The target is a cyanovirin-N domain-containing protein from Aspergillus, possibly just one domain of it: MALHKTCEHLQIIRRIDTTDLVADARNSSGRRIPNKIRLDDHIGAKDGRLVWGGQNFTHSAGQVFLEQTEHGAIMCAEMNKDGGSANRQELNLSDKIVNFDGQLRVV

The starting binder is a nanobody, numbered sequentially along its chain: QVQLVESGGGLVQAGGSLRLSCAASGSDSIFDAMGWYRQAPGKQREVVATSTIGKPTKYADSVKGRFTISRDNDKNTVDLQMNNLKPEDTADYYCRAALYINEWSYNVYWGQGTQVTVSS

In silico complex, binder last:
């Protein structure tokens, strides 16, 4: 089931060195199940770009926020790059995070 | 507007010492955390040392006993004394400050970085 279509209260929680995704994910019985994913376990930074399969992207991130669209839940981050430049990066969380019967999993 | 300015980087022989300094301007608030991060070419940025109000100072395992972070809240500065430097410490070093906003967010500010090169 699609992340952005089957979850309520979908939001990012940014701490100093970590970023979590939290949501109430709908299961097959219609119940809403609380979920939390440590995004830093699945997303990294390479040359100022967000990449799936990496780690600890928050260690290079300035501001981080979530933009919900009809095509997905888009994580937007200001990524700090070598030489002090910063550039905006976007990663569609709905591409890799799926709701399996009320449990969010990175696929 | 908050600005962080690093200084003190350079070229040093292995076994040598450097002191990095970071000054924050543009805020009257005391930051909840100030610290140092580093990034070597082709690697992910990593935490080196962090001073957080109300918590023990945190160091990366690779620098414990060699690096010392110190913080002056009156001057809004954070320094990193780096002793017994190794070639593996070669990296761009970044100052970071974090300001608590609410239970969901911090404002995080980065400096532009200062290069440290440790020759063997």
């Amino acid at each position: 089931m699609a992340l952005h279509k089957t979850c309520e209260h979908l939001q990012i929680i940014r701490r100093i060195d970590t970023t979590d995704l939290v949501a109430d994910a709908r299961n097959s019985s219609g119940r809403r199940i609380p979920n939390k994913i440590r995004l830093d376990d699945h997303i990294g930074a390479k040359d100022g770009r967000l990449v799936w399969g990496g780690q600890n992207f928050t260690h290079s991130a300035g501001q981080v926020f979530l933009e919900q669209t009809e095509h997905g839940a888009i994580m937007c981050a200001e990524m700090n790059k070598d030489g002090g430049s910063a550039n905006r990066q976007e990663l569609n969380l709905s591409d890799k995070i799926v709701n399996f019967d009320g449990q969010l999993r990175v696929v | 507007q908050v600005q962080l300015v690093e200084s003190g980087g350079g070229l040093v022989q292995a076994g040598g010492s450097l002191r990095l300094s970071c000054a924050a301007s543009g805020s009257d608030s005391i930051f909840d955390a100030m610290g140092w991060y580093r990034q070597a070419p082709g690697k992910q940025r990593e935490v080196v040392a962090t001073s957080t109000i109300g918590k023990p100072t945190k160091y990366a395992d690779s620098v414990k006993g060699r690096f010392t972070i110190s913080r002056d809240n009156d001057k809004n500065t954070v320094d990193l004394q780096m002793n017994n430097l190794k070639p593996e410490d070669t990296a761009d070093y970044y100052c970071r400050a974090a300001l608590y906003i609410n239970e969901w967010s911090y404002n995080v500010y980065w400096g532009q970085g200062t290069q440290v090169t440790v020759s063997s």

The site spans the target's strand and loop from Gln11 to Asp17, a short helix around His59, and nearby Ala61, Gly62, Gln63 and Asn80. The binder meets it with its CDR3 loop and framework residues such as Tyr37, Arg45 and Trp110. Every structure and outcome here comes from computation, not measurement. Each candidate is compared with the working design, the best so far.

With glutamate in place of the binder's Trp104, is the predicted complex more or less stable? Less stable. This CDR3 tryptophan lies against the target's Gln11 and Ile13 and forms a backbone hydrogen bond with Arg14. The candidate has no reliable pose, perhaps because a small, charged side chain covers that surface poorly.

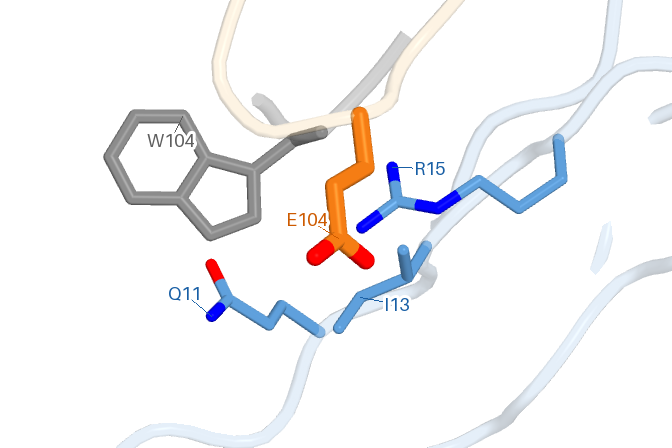
Glutamate in place of Trp104, overlaid on the earlier pose near target Gln11, Ile13 and Arg15, with the old side chain gray, the new orange and the target blue. Throughout, dashed lines are the polar contacts of just the one model drawn; the text counts only contacts that most of the models share.

Do isoleucine in place of Ala98 and lysine in place of Tyr106 make the binder less effective in the model? No, about equally effective. Both original CDR3 residues touch the target's Ile16, and Tyr106 also meets Arg15. The candidate docks differently: Ile98 has no consistent partner, while Lys106 lies along target residues Phe65 to Gln68, forming a salt bridge with Glu67. Neither substitution is kept.

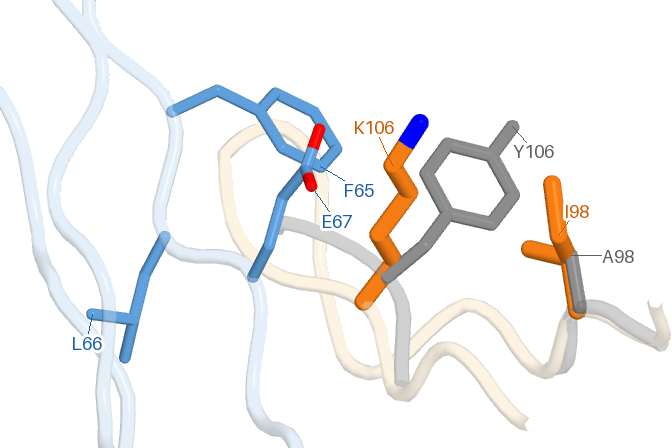
Lysine in place of Tyr106 and isoleucine in place of Ala98 near target Phe65, Leu66 and Glu67, with the old binder overlaid on the new pose.

Is predicted binding diminished with valine in place of Tyr106 alone? Yes, diminished. The ring's contact with the target's Arg15 and Ile16 gives way to an uncertain pose, suggesting that valine cannot stand in for it in this setting.

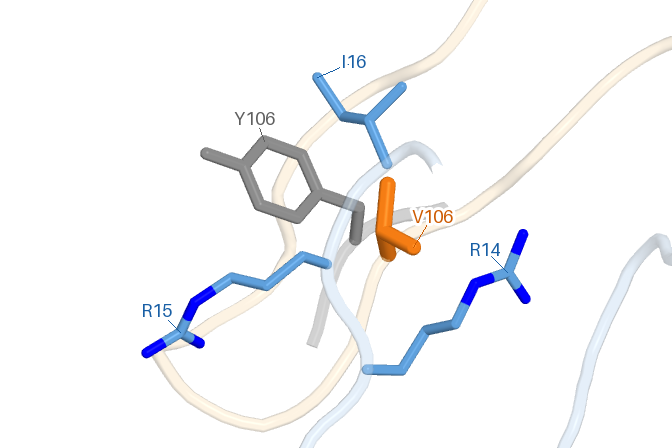
Valine in place of Tyr106, beside target Arg14, Arg15 and Ile16.

Would tyrosine in place of Trp104 make the modelled complex more or less stable? More stable, and it enters the working design. Tyrosine keeps the same contacts with the target's Gln11, Ile13 and Arg14, although the binder's Val108 loses a hydrogen bond to the backbone of Gln63. A single ring seems sufficient, but the contacts do not explain the gain.

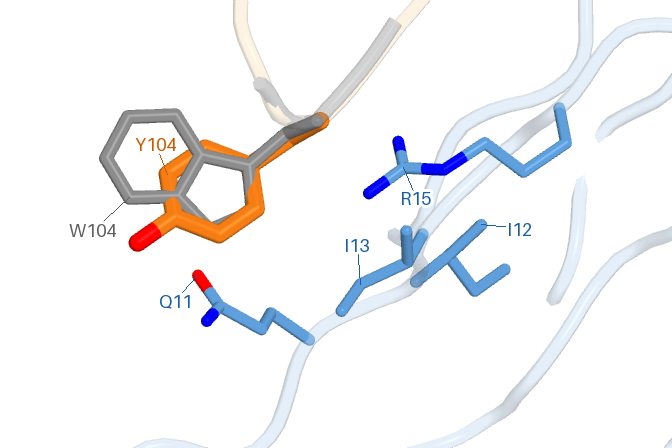
Tyrosine in place of Trp104, beside target Gln11, Ile13 and Arg15.

Do methionine in place of Tyr104 and threonine in place of Val108 leave the binder less effective in prediction? Yes, far less. The ring against the target's Ile13 becomes a flexible chain, the CDR3 valine against Arg14 turns polar, and no dependable pose emerges. Either change could be responsible.

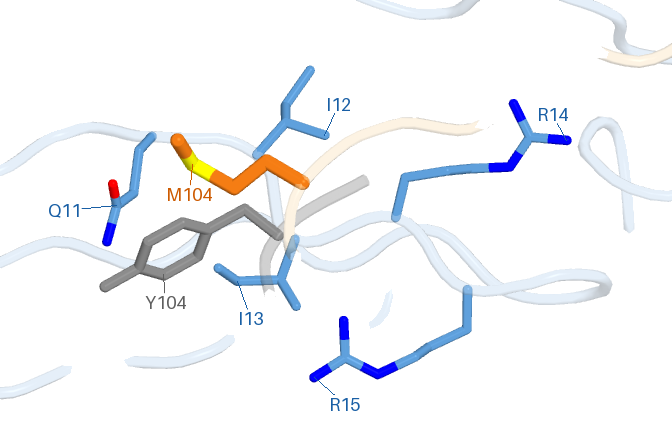
Methionine in place of Tyr104, beside target Gln11 through Arg15.

Is computed binding diminished with aspartate in place of Asn107? No, it is enhanced, and the substitution stays. Neither side chain at this CDR3 position holds a lasting target contact. Negative charge might suit the target's Arg14 and Arg15 from a distance, but that is conjecture.

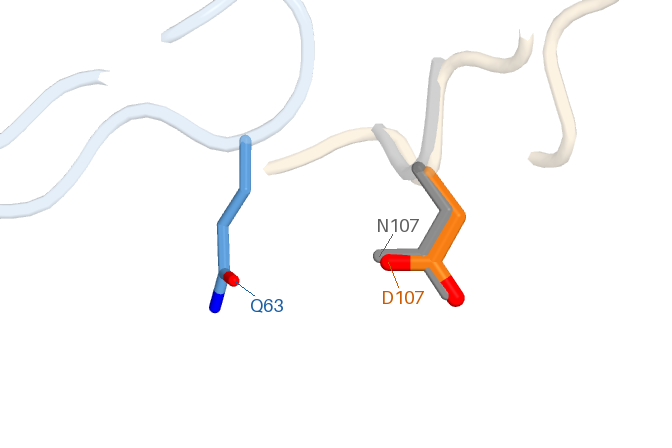
Aspartate in place of Asn107, near target Gln63.

With leucine in place of Val108, is the predicted complex more or less stable? Much less stable. Valine nestles against the target's Arg14 and Gly62, whereas leucine yields no convincing pose. Both are hydrophobic, so the space probably suits the shorter side chain.

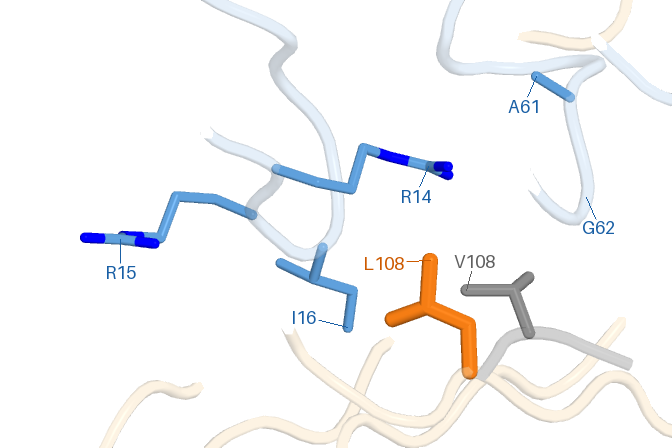
Leucine in place of Val108, beside target Arg14, Ala61 and Gly62.

Is tryptophan in place of Arg96 expected to make the binder less effective? Yes, far less. This CDR3 arginine hydrogen-bonds to the backbone of the target's Ile16 and forms a salt bridge with Asp17. The candidate's placement is uncertain, plausibly because a bulky, neutral ring cannot reproduce that polar attachment.

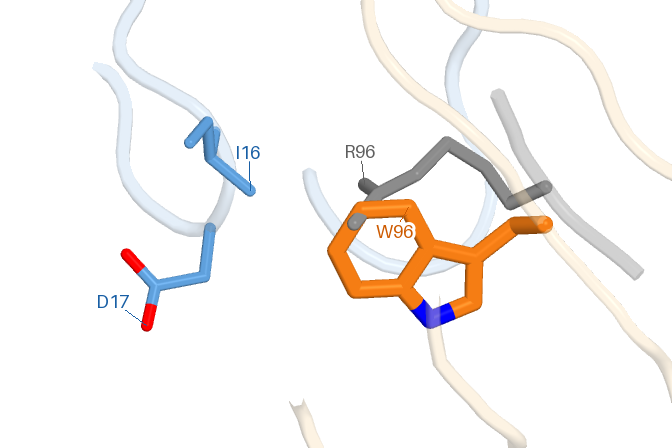
Tryptophan in place of Arg96, beside target Ile16 and Asp17.

Is modelled binding diminished with arginine in place of Tyr104? Yes, greatly. The fit against the target's Gln11 and Ile13 gives way to no trustworthy pose. Since both positive and negative charges fare badly here, the missing aromatic ring is a likely cause.

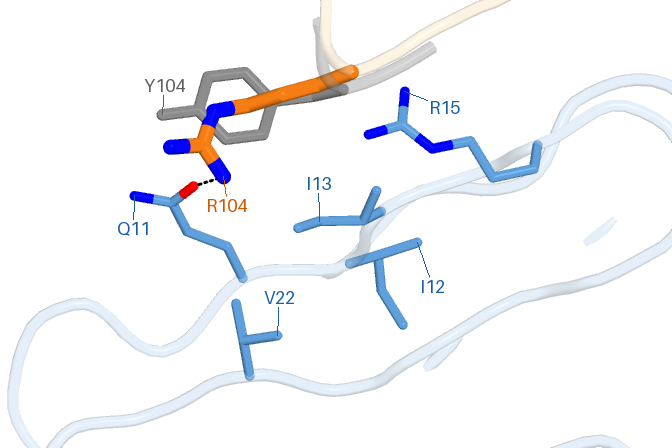
Arginine in place of Tyr104, beside target Gln11, Ile13, Arg15 and Val22.

Would lysine in place of Arg96, with valine in place of Tyr106, make the computed complex more or less stable? More stable, and both are carried forward. Lysine preserves the bonds to the target's Ile16 and Asp17, despite sitting near positive Arg14. Val106 touches Arg14 and Arg15, and the binder's Tyr100 now reaches Arg15 and Ile16, the former partners of Tyr106. The same valine fared worse in the starting design, so its effect seems to depend on its neighbours; neither substitution can be credited alone.

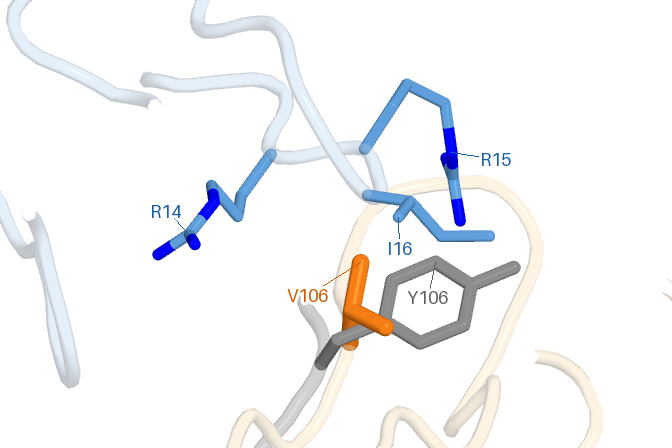
Valine in place of Tyr106, beside target Arg14, Arg15 and Ile16.

Does phenylalanine in place of Tyr104 make the binder less effective in the model? No, about equally effective. Both rings rest on the target's Ile13 and keep the backbone bond with Arg14, so the hydroxyl appears to matter little. The working design retains tyrosine.

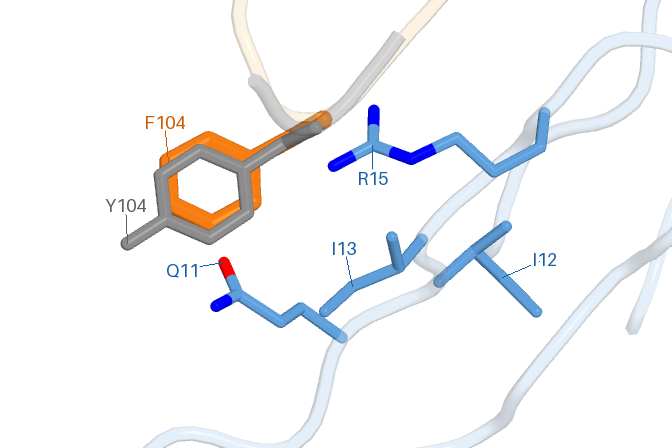
Phenylalanine in place of Tyr104, beside target Gln11, Ile13 and Arg15.

Is predicted binding diminished with leucine in place of Ala98? No, it is greatly enhanced, and leucine is adopted. Alanine only grazes the target's Ile16, while leucine presses against both Ile16 and Arg15, probably filling spare room. The binder's Tyr37 and Lys96 let go of Asp17, but Tyr37 gains a bond to the Ile16 backbone and contact with His59, and the binder's Gln44 bonds to the Asn56 backbone.

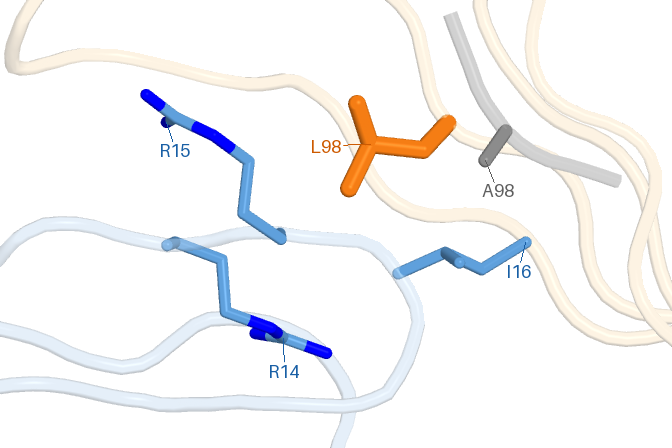
Leucine in place of Ala98, beside target Arg14, Arg15 and Ile16.

With methionine in place of Ala33 and leucine in place of Lys96, is the modelled complex more or less stable? Much less stable, with no settled pose. Ala33, in CDR1, touches the target's Ile16, and Lys96 bonds to the backbones of Ile16 and Thr58. Methionine may crowd the site, and leucine's side chain cannot donate hydrogen bonds, but their effects cannot be separated.

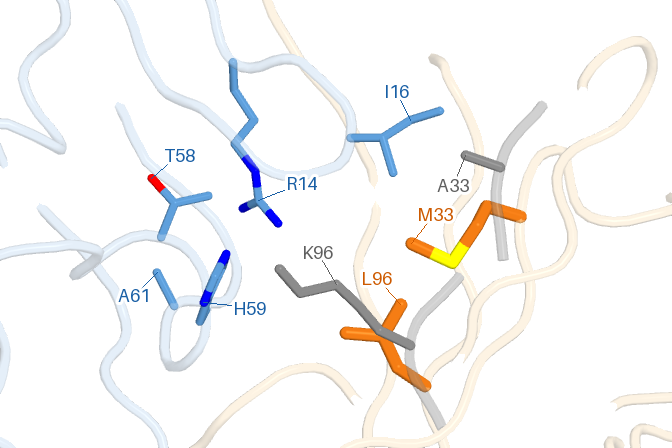
Leucine in place of Lys96 and methionine in place of Ala33, beside target Ile16, Thr58 and Ala61.

Are valine in place of Gly35 and asparagine in place of Val108 expected to make the binder less effective? Yes, far less. Gly35, in CDR1, just brushes the target's Ile16, while Val108 rests on Gly62 and bonds to the Gln63 backbone. Added bulk at one position or polarity at the other could explain why no reliable pose remains.

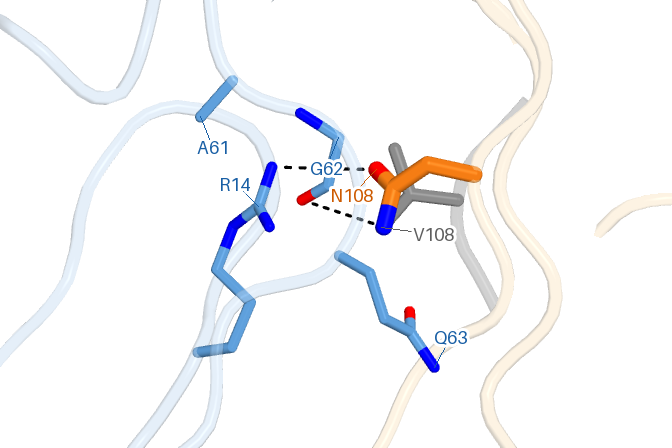
Asparagine in place of Val108, beside target Arg14, Gly62 and Gln63.

Is computed binding diminished with arginine in place of Tyr100? No, it is enhanced, and arginine joins the working design. The CDR3 tyrosine touches and hydrogen-bonds to the target's Arg15. Arginine bonds to the backbone of Arg14 instead, and the binder's Lys96 gains a bond to the Ala61 backbone. These may outweigh the repulsion from nearby Arg15.

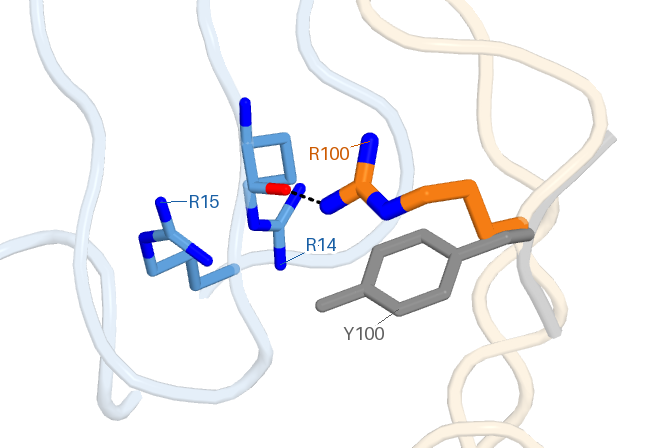
Arginine in place of Tyr100, beside target Arg14 and Arg15.

Would valine in place of Leu98 make the predicted complex more or less stable? Much less stable. Leucine lies against the target's Arg15 and Ile16, whereas valine gives no credible pose. Shorter reach may contribute, though alanine held a pose in earlier designs, so valine's branching near the backbone may matter too.

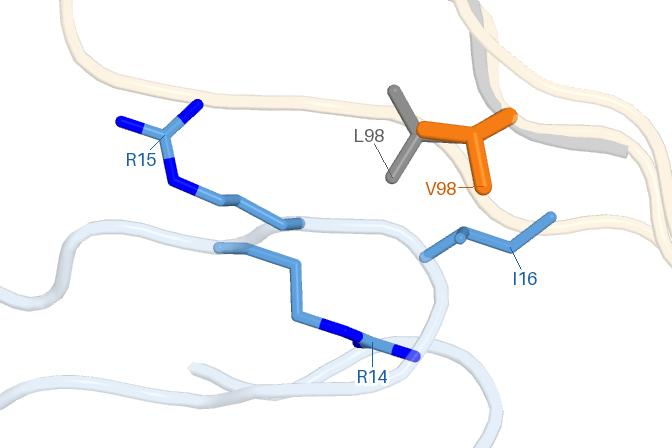
Valine in place of Leu98, overlaid on the earlier pose near target Arg14, Arg15 and Ile16.

Do leucine in place of Thr50 and threonine in place of Lys55 leave the binder less effective in prediction? Yes, far less. In CDR2, Thr50 touches the target's Ile16 and Lys55 sits near the like-charged Arg15. The pose becomes uncertain despite removal of that charge. Crowding at Ile16 is possible, but neither substitution is tested alone.

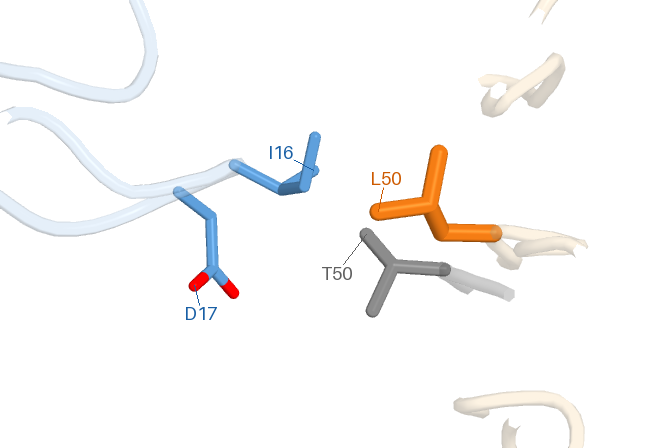
Leucine in place of Thr50, beside target Ile16 and Asp17.

The best design carries Lys96, Leu98, Arg100, Tyr104, Val106 and Asp107, and its confidently modelled interface is predicted to be far better than the starting one: QVQLVESGGGLVQAGGSLRLSCAASGSDSIFDAMGWYRQAPGKQREVVATSTIGKPTKYADSVKGRFTISRDNDKNTVDLQMNNLKPEDTADYYCKALLRINEYSVDVYWGQGTQVTVSS

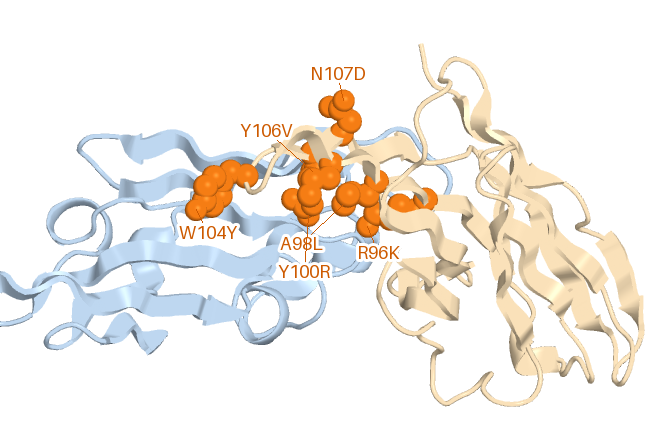
The final complex, with the target pale blue, the binder pale orange and side chains differing from the start as orange spheres.

For this target, the predictions favor a close fit around Arg14, Arg15 and Ile16. On the binder, that means leucine at 98, an aromatic ring at 104 against the target's Ile13, and compact valine at 108 against its Gly62. They favor long, positive hydrogen-bond donors at 96 and 100 that reach the target's backbone, aspartate at 107, and valine at 106 only in the right company. Framework Tyr37, Arg45, Val47 and Trp110 cover the target's His59, though no candidate varies them.

The predictions disfavor charge at 104, leucine at 108, valine at 98 and tryptophan at 96. Larger side chains at 33, 35 and 50, polar ones at 108 and leucine at 96 also warrant caution, although that evidence comes only from paired substitutions.